# Fitting a nanobody to TorD

A phenylalanine, the only one in the target sequence, sat on a helix at the binding site, with a glutamate next door and a leucine a turn away. The target was the cytoplasmic chaperone TorD from Pseudomonadota, and the binder was a nanobody.

Target sequence: MSTEITPFEALLQIVDAAGSQSKLAAALGVSSTAAWKWVQSSKRLPAEYVLTAERLYGVSRHDLRPDIYPRDYPPAGKLGRKRRDSHRLCEAAK

Starting nanobody: ELQLVESGGGLVQAGGSLTVSCAASGFTSSNSFMHWSRQAPGKERELVATILSGGQIYYADTVKGRFTISRDNAKNTLYLQMNSLKPEDTAMYYCARNIRRRGTISYWGQGTQVTVSG

A model of the two together, with the target as the first chain:
């Protein structure tokens, strides 16, 4: 059975994918101290790094920051732009 | 395919200790991102203890110093040793594995109940 992961689980997943907190920091262009503080204190990835982390590590923006990228907005689908394609918004030919 | 089977839960008095186990099949647990989570009735799931693929370990503040995550490579089994148990530790405890496969998927078992009477 699978389930949604929490923002902290998602943060740990990108640490794991990068190989270490230091390697994650280097990949995102921040100090190792910044990455350490994310893990120890805020327990989530800052908003400005979410899309980069998704691209580099394949961890969804919806898992990393569901408060910014809600999972059911737009309506369900698998393409990044398709949320808008399944509604009356911008989906004329669709 | 991938299976996780938790066991070892039960009733224990406050201040006591208990170890829960998670037998894994369909993958090698020693190189995997695995965790223990718990959920009490009416509450959201809490990430309790995590061991990453490289062996790094993280604990929730609520259990730090009292709980220890470990794994036995020979048995492909994940453990959670719980000491100094409190009534608020009462929950269903789930073993889980996170996989990166077109996004992140968390697989977890049916859980094992831990009840702490105080």
């Amino acid at each position: 059975m699978s389930t949604e992961i929490t923002p902290f689980e998602a943060l740990l997943q990108i640490v794991d994918a990068a190989g270490s907190q230091s390697k994650l920091a280097a990949a995102l262009g921040v100090s190792s101290t910044a990455a350490w503080k994310w893990v120890q204190s805020s327990k989530r990835l800052p908003a400005e790094y979410v899309l980069t982390a998704e691209r580099l590590y394949g961890v969804s923006r919806h898992d990393l920051r569901p408060d910014i990228y809600p999972r059911d907005y737009p309506p369900a689908g698998k393409l990044g732009r398709k949320r808008r394609d399944s509604h009356r918004l911008c989906e004329a030919a669709k | 395919e991938l299976q996780l089977v938790e066991s070892g839960g039960g009733l224990v008095q406050a201040g006591g200790s208990l170890t829960v186990s998670c037998a894994a099949s369909g993958f090698t647990s020693s190189n995997s991102f695995m965790h223990w989570s718990r959920q009490a009735p009416g509450k959201e799931r809490e990430l309790v203890a995590t061991i990453l693929s490289g062996g790094q370990i993280y604990y929730a503040d609520t259990v730090k110093g009292r709980f220890t995550i470990s794994r036995d490579n020979a048995k492909n089994t994940l453990y959670l040793q719980m000491n100094s148990l409190k009534p608020e530790d009462t929950a269903m405890y789930y073993c889980a594995r996170n996989i990166r496969r077109r996004g992140t998927i968390s697989y977890w078992g049916q859980g094992t109940q831990v009840t702490v009477s105080g």

Every structure and change in binding here came from computer prediction, with nothing measured at the bench. Residues were numbered sequentially along each chain, without an antibody scheme, and mutations were always in the binder.

## The target's first helix

We began with F33L/N98I. In CDR1, Phe33 had rested on target Leu12, Gln13 and Asp16, while Asn98 in CDR3 had only grazed target Ile5, Glu9 and Gln13. When the pair was introduced, the predicted complex was tighter, and this mutant became the running best.

Leu33 kept target Leu12 and Asp16, and Ile98 settled against target Glu9, which also gained hydrogen bonds from binder His35 and Ser106. Better seating around that glutamate may have outweighed contacts lost elsewhere, though neither mutation could be credited alone.

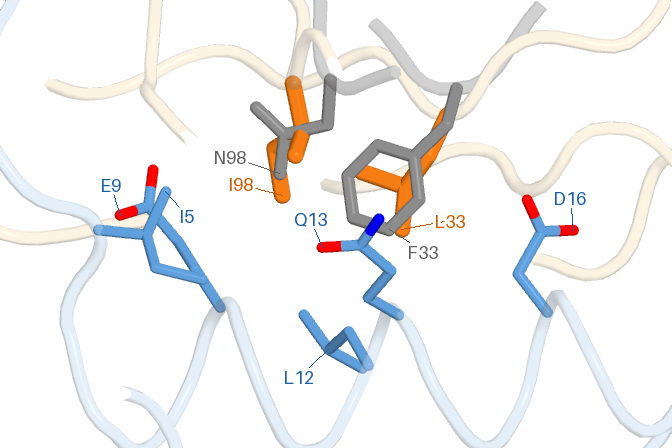
F33L/N98I, with old side chains in gray, new ones in orange, and target Ile5, Glu9, Leu12, Gln13 and Asp16 in blue. Throughout, dashed lines are the polar contacts of just the one model drawn; the description keeps to bonds found in a majority of the models.

Next came L33I/R100T. Leu33 had covered target Leu12 and Asp16, and Arg100 in CDR3 had touched target Gln13 and hydrogen-bonded to the backbone of target Tyr57. The call was that predicted binding went down, so the running best stayed. Ile33 traded Leu12 for Gln13, and Thr100 made no lasting contact. Either the lost hydrophobic contact or the lost reach of arginine could have been responsible.

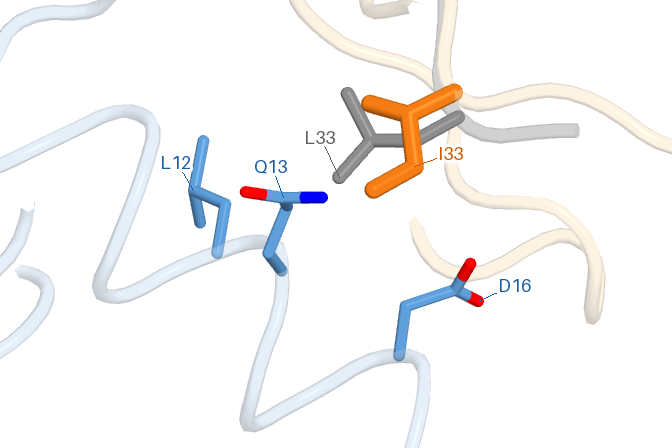
L33I beside target Leu12, Gln13 and Asp16.

## CDR3, CDR2 and the flanks of the helix

T104Y replaced a small CDR3 residue that had leaned only on target Ile5. This mutation greatly improved predicted affinity and was carried forward. Tyr104 kept Ile5 and also reached target Gln13 and Val59, while binder Asp61 gained a hydrogen bond to target Gln40. The broad ring probably bridged surfaces that threonine was too short to span.

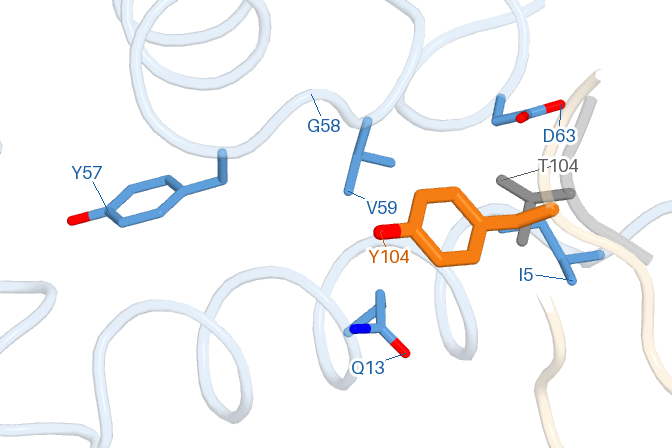
T104Y among target Ile5, Gln13, Tyr57, Gly58, Val59 and Asp63.

L52F/Q56E/S106T involved two loops. In CDR2, Leu52 had lain against target Val15 and Asp16, and Gln56 had brushed target Gly19 and Ser20. In CDR3, Ser106 had paired backbones with target Thr3 and hydrogen-bonded to target Glu9. Modelled binding with this trio improved, making it the running best.

Phe52 added target Leu12. Glu56 lay along target Ser20 and Gln21, hydrogen-bonding to the latter's backbone and side chain. Thr106 kept serine's bonds and also pressed on Glu9. Any of these closer fits might have supplied the gain.

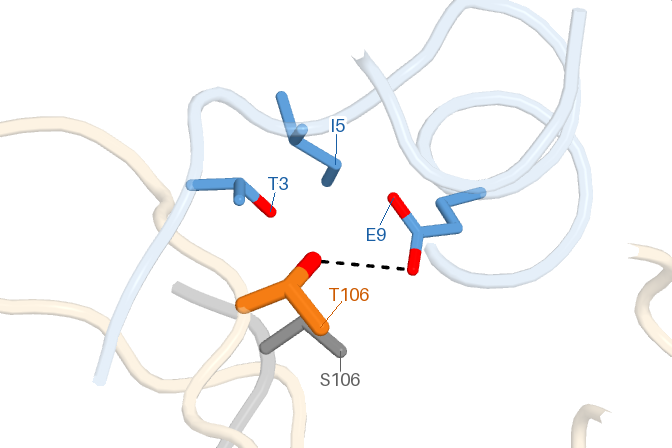
S106T with target Thr3, Ile5 and Glu9.

I105V trimmed a CDR3 residue that had scarcely met target Ser2, Thr3 and Ile5. Applied to the running best, it was predicted to be about neutral and was not kept. Val105 rested on Ser2, but this peripheral contact apparently added little.

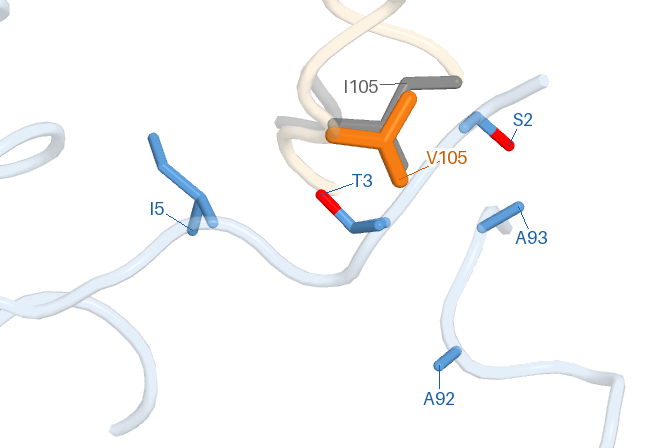
I105V near target Ser2, Thr3, Ile5, Ala92 and Ala93.

T106V removed the hydroxyl from Thr106, which had hydrogen-bonded to target Glu9 and paired backbones with target Thr3. When it was introduced, the computed complex was essentially no different, and threonine stayed. Val106 preserved the backbone pairing and nestled against target Ile5 and Glu9. The hydroxyl seemed dispensable, perhaps because added packing compensated.

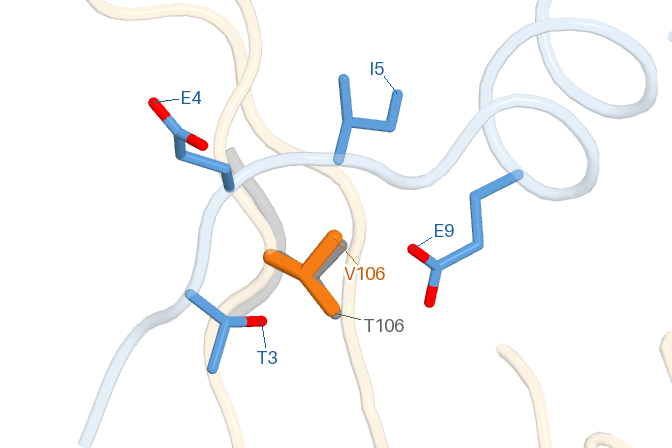
T106V alongside target Thr3, Glu4, Ile5 and Glu9.

F52Y added a hydroxyl to the CDR2 ring that had covered target Leu12, Val15 and Asp16. Here the prediction was roughly flat binding, so phenylalanine remained. Tyr52 covered the same residues, although binder Glu56 lost part of its hold on target Gln21. The shared ring was presumably what this patch used.

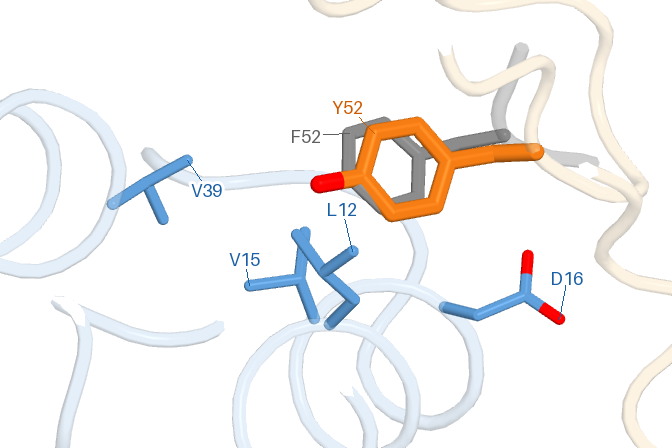
F52Y with target Leu12, Val15, Asp16 and Val39.

Y104F made the opposite exchange in CDR3, where Tyr104 had spanned target Ile5, Gln13 and Val59. It left expected affinity about where it was, and tyrosine stayed. Phe104 made the same contacts, suggesting that the earlier gain had come from the ring and owed little to the hydroxyl.

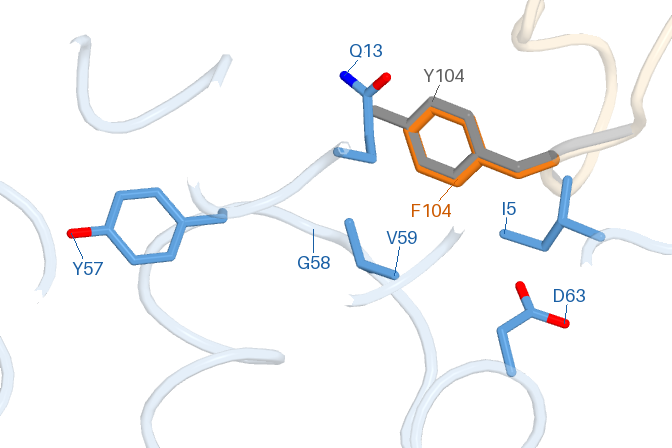
Y104F among target Ile5, Gln13, Tyr57, Gly58, Val59 and Asp63.

## Around target Leu12 and Gln13

L33T/Y107H changed Leu33, which had sat on target Leu12 and Asp16, and CDR3's Tyr107, which had skimmed target Met1 and Ser2. Predicted binding with this pair worsened sharply, and the mutant was dropped.

Thr33 hydrogen-bonded to Asp16 but left Leu12, and His107 found no steady partner. The binder shifted, breaking the bond from its His35 to target Glu9 and that from its Ser53 backbone to target Asp16. As with isoleucine, a beta-branched residue at 33 may have covered Leu12 poorly, although neither was tested alone.

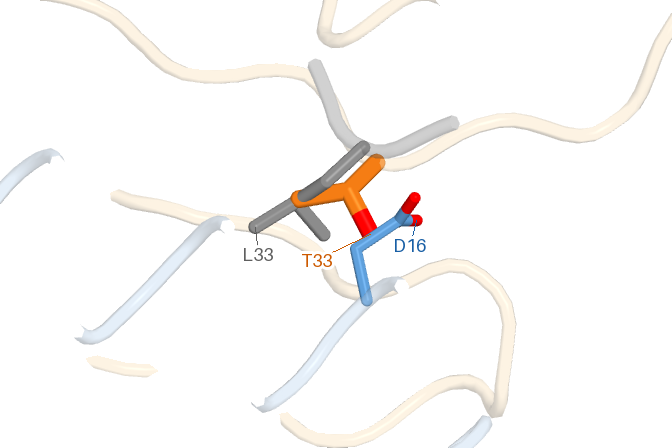
L33T beside target Asp16, with the old binder laid onto the new pose.

In Y104E/I105L, the outgoing residues were the tyrosine on target Ile5, Gln13 and Val59 and the isoleucine faintly touching target Ser2, Thr3 and Ile5. Applied to the running best, the pair strongly disfavored modelled binding and was discarded. Neither new residue held a contact, the binder moved, and its His35 again lost target Glu9. Exchanging a ring for a charge on a partly hydrophobic patch was the likelier cause, since position 105 had tolerated another conservative change.

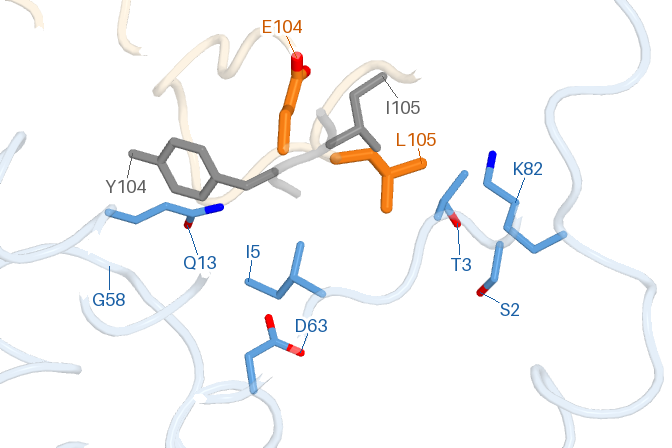
Y104E/I105L with target Ser2, Thr3, Ile5, Gln13, Gly58, Asp63 and Lys82.

E56Y/Y104I replaced that same tyrosine, along with Glu56, which had engaged target Ser20 and Gln21. With these introduced, the predicted complex was weaker, and the running best stood. Ile104 retained target Ile5 and Val59 but missed Gln13, while Tyr56 merely grazed target Gly19. Hydrophobicity without a ring's reach may have been insufficient at 104, though the change at 56 could have contributed.

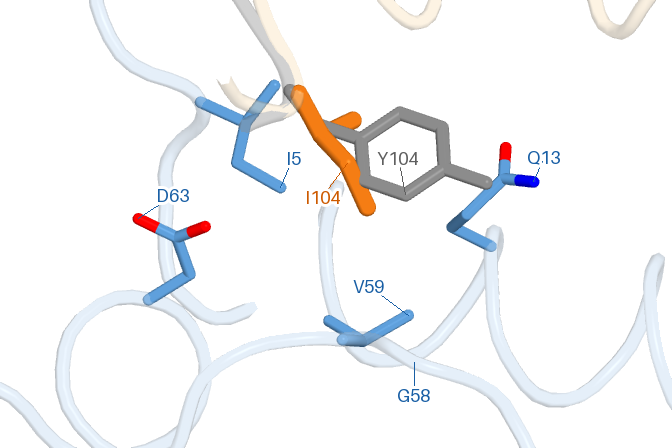
Y104I with target Ile5, Gln13, Gly58, Val59 and Asp63, the old binder superimposed on the new pose.

## CDR2 and the surface around target Gln21 and Gln40

Y58R altered a CDR2 tyrosine that had lain on target Phe8, Val39 and Gln40 and hydrogen-bonded to target Lys43. The computed call was about flat, and the mutation was not adopted. Arg58 instead touched and hydrogen-bonded to target Gln21, as binder Glu56 partly withdrew from it. The new contacts may have offset the losses, or the old ones may have contributed little.

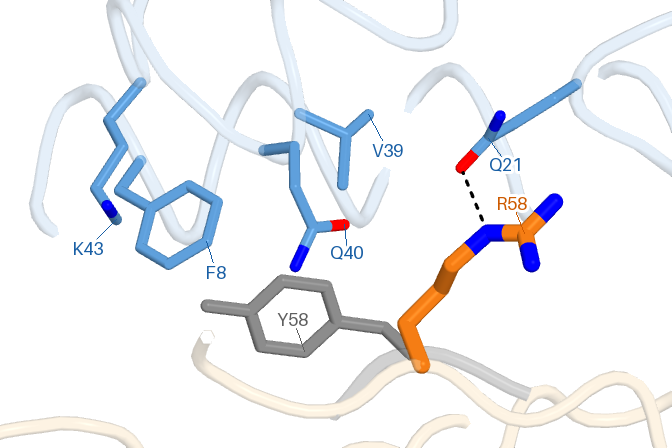
Y58R among target Phe8, Gln21, Val39, Gln40 and Lys43.

G54D/E56V/Y59N lay wholly in CDR2. Gly54 had brushed target Gly19, Glu56 had held target Ser20 and Gln21, and Tyr59 had bonded through its backbone to target Gln40. The combination left predicted affinity much as it was and was set aside. Asp54 remained marginal, Val56 had no stable contact, and Asn59 kept the backbone bond. Glutamate's hydrogen bonds therefore looked less important than they had appeared, perhaps because water competes well for polar groups at an interface's rim.

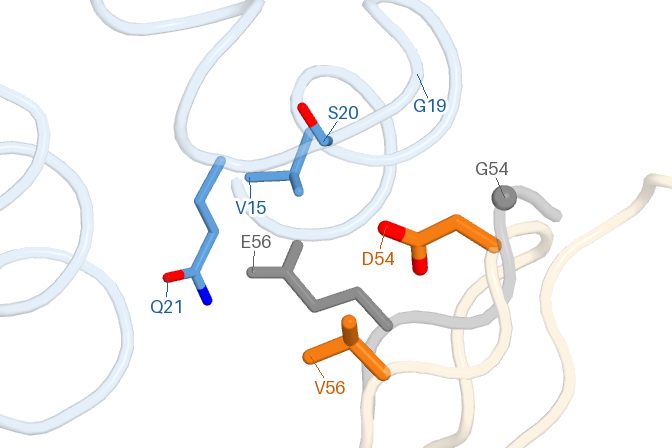
G54D/E56V near target Val15, Gly19, Ser20 and Gln21.

Then came N31T/G54S/Y58I. Asn31 in CDR1 had skimmed target Gln13 and Asp16, Gly54 had skimmed target Gly19, and Tyr58 had met target Phe8, Val39, Gln40 and Lys43. Expected binding with this mutant held, and the running best was unchanged. Thr31 had no regular partner, Ser54 made only glancing contact, and Ile58 kept just Val39. This suggested that position 58 did not require a ring.

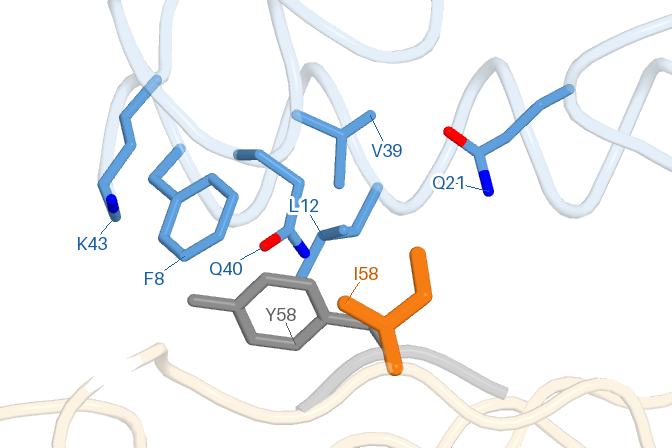
Y58I with target Phe8, Leu12, Gln21, Val39, Gln40 and Lys43.

## CDR2 and CDR3 together

E56Q/Y59H/I98G changed Glu56 on target Ser20 and Gln21, Tyr59 on target Gln40, and Ile98 on target Glu9. Applied to the running best, it was predicted to disfavor binding and was not kept. None of the new residues stayed in contact, and the pose shifted, separating binder Leu33 from target Leu12 and binder His35 from target Glu9. Because 56 and 59 had tolerated other replacements, the leading suspect was glycine, which removes bulk and loosens a backbone, but it was never isolated.

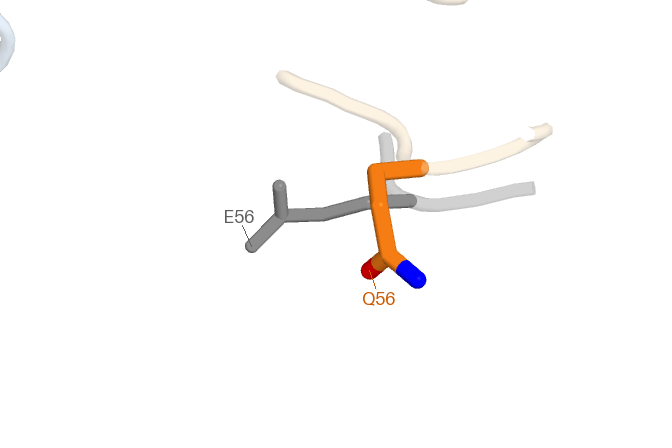
E56Q with the old binder laid onto the new pose and no target residue close enough to draw.

Y58Q/R100Y replaced the tyrosine on target Phe8, Val39, Gln40 and Lys43, and the arginine that by then hydrogen-bonded to the backbone of target Gly58. When both were introduced, the modelled complex was hardly different, so neither was retained. Gln58 touched only Val39, and Tyr100 made no persistent contact. Arginine thus seemed replaceable, which pointed tentatively to position 33 as the trouble in L33I/R100T.

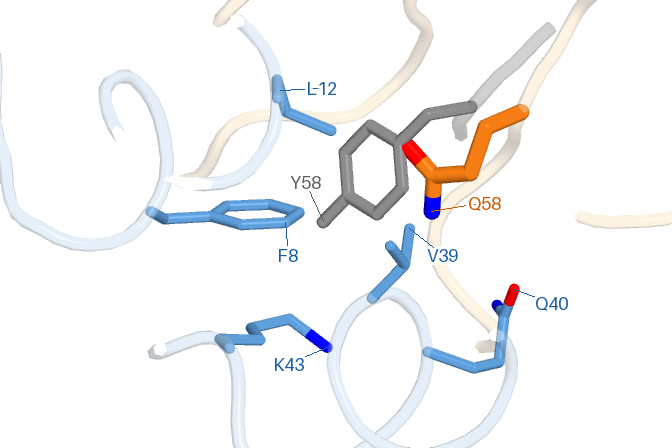
Y58Q beside target Phe8, Leu12, Val39, Gln40 and Lys43.

## The whole interface

The overall best carried F33L/L52F/Q56E/N98I/T104Y/S106T. It was predicted to bind far better than the starting nanobody, and its interface was modelled with confidence.

Final nanobody: ELQLVESGGGLVQAGGSLTVSCAASGFTSSNSLMHWSRQAPGKERELVATIFSGGEIYYADTVKGRFTISRDNAKNTLYLQMNSLKPEDTAMYYCARIIRRRGYITYWGQGTQVTVSG

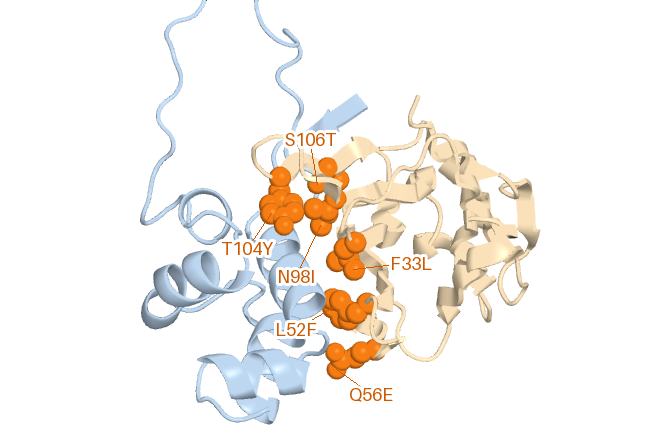
The final complex, with the target pale blue, the binder pale orange, and side chains that differ from the start as orange spheres.

So what did this target want? Most clearly, the predictions favored an aromatic ring at binder position 104, tyrosine or phenylalanine, across target Ile5, Gln13 and Val59. On evidence from combined mutations, they also favored leucine at 33 over target Leu12, and isoleucine at 98 against target Glu9, the hydrogen-bond partner of binder His35. Phenylalanine or tyrosine suited 52, and threonine or valine suited 106, where the backbone paired with target Thr3. Binder Ser53 and Trp108 held target Asp16 and the target's N-terminus, respectively, but were never varied.

Binder positions 31, 54, 56, 58, 59, 100 and 105 each accepted some change with little predicted effect. The things to avoid, judging from mutants that carried several changes, were a negative charge or a smaller aliphatic side chain at 104, a beta-branched residue at 33, and glycine at 98.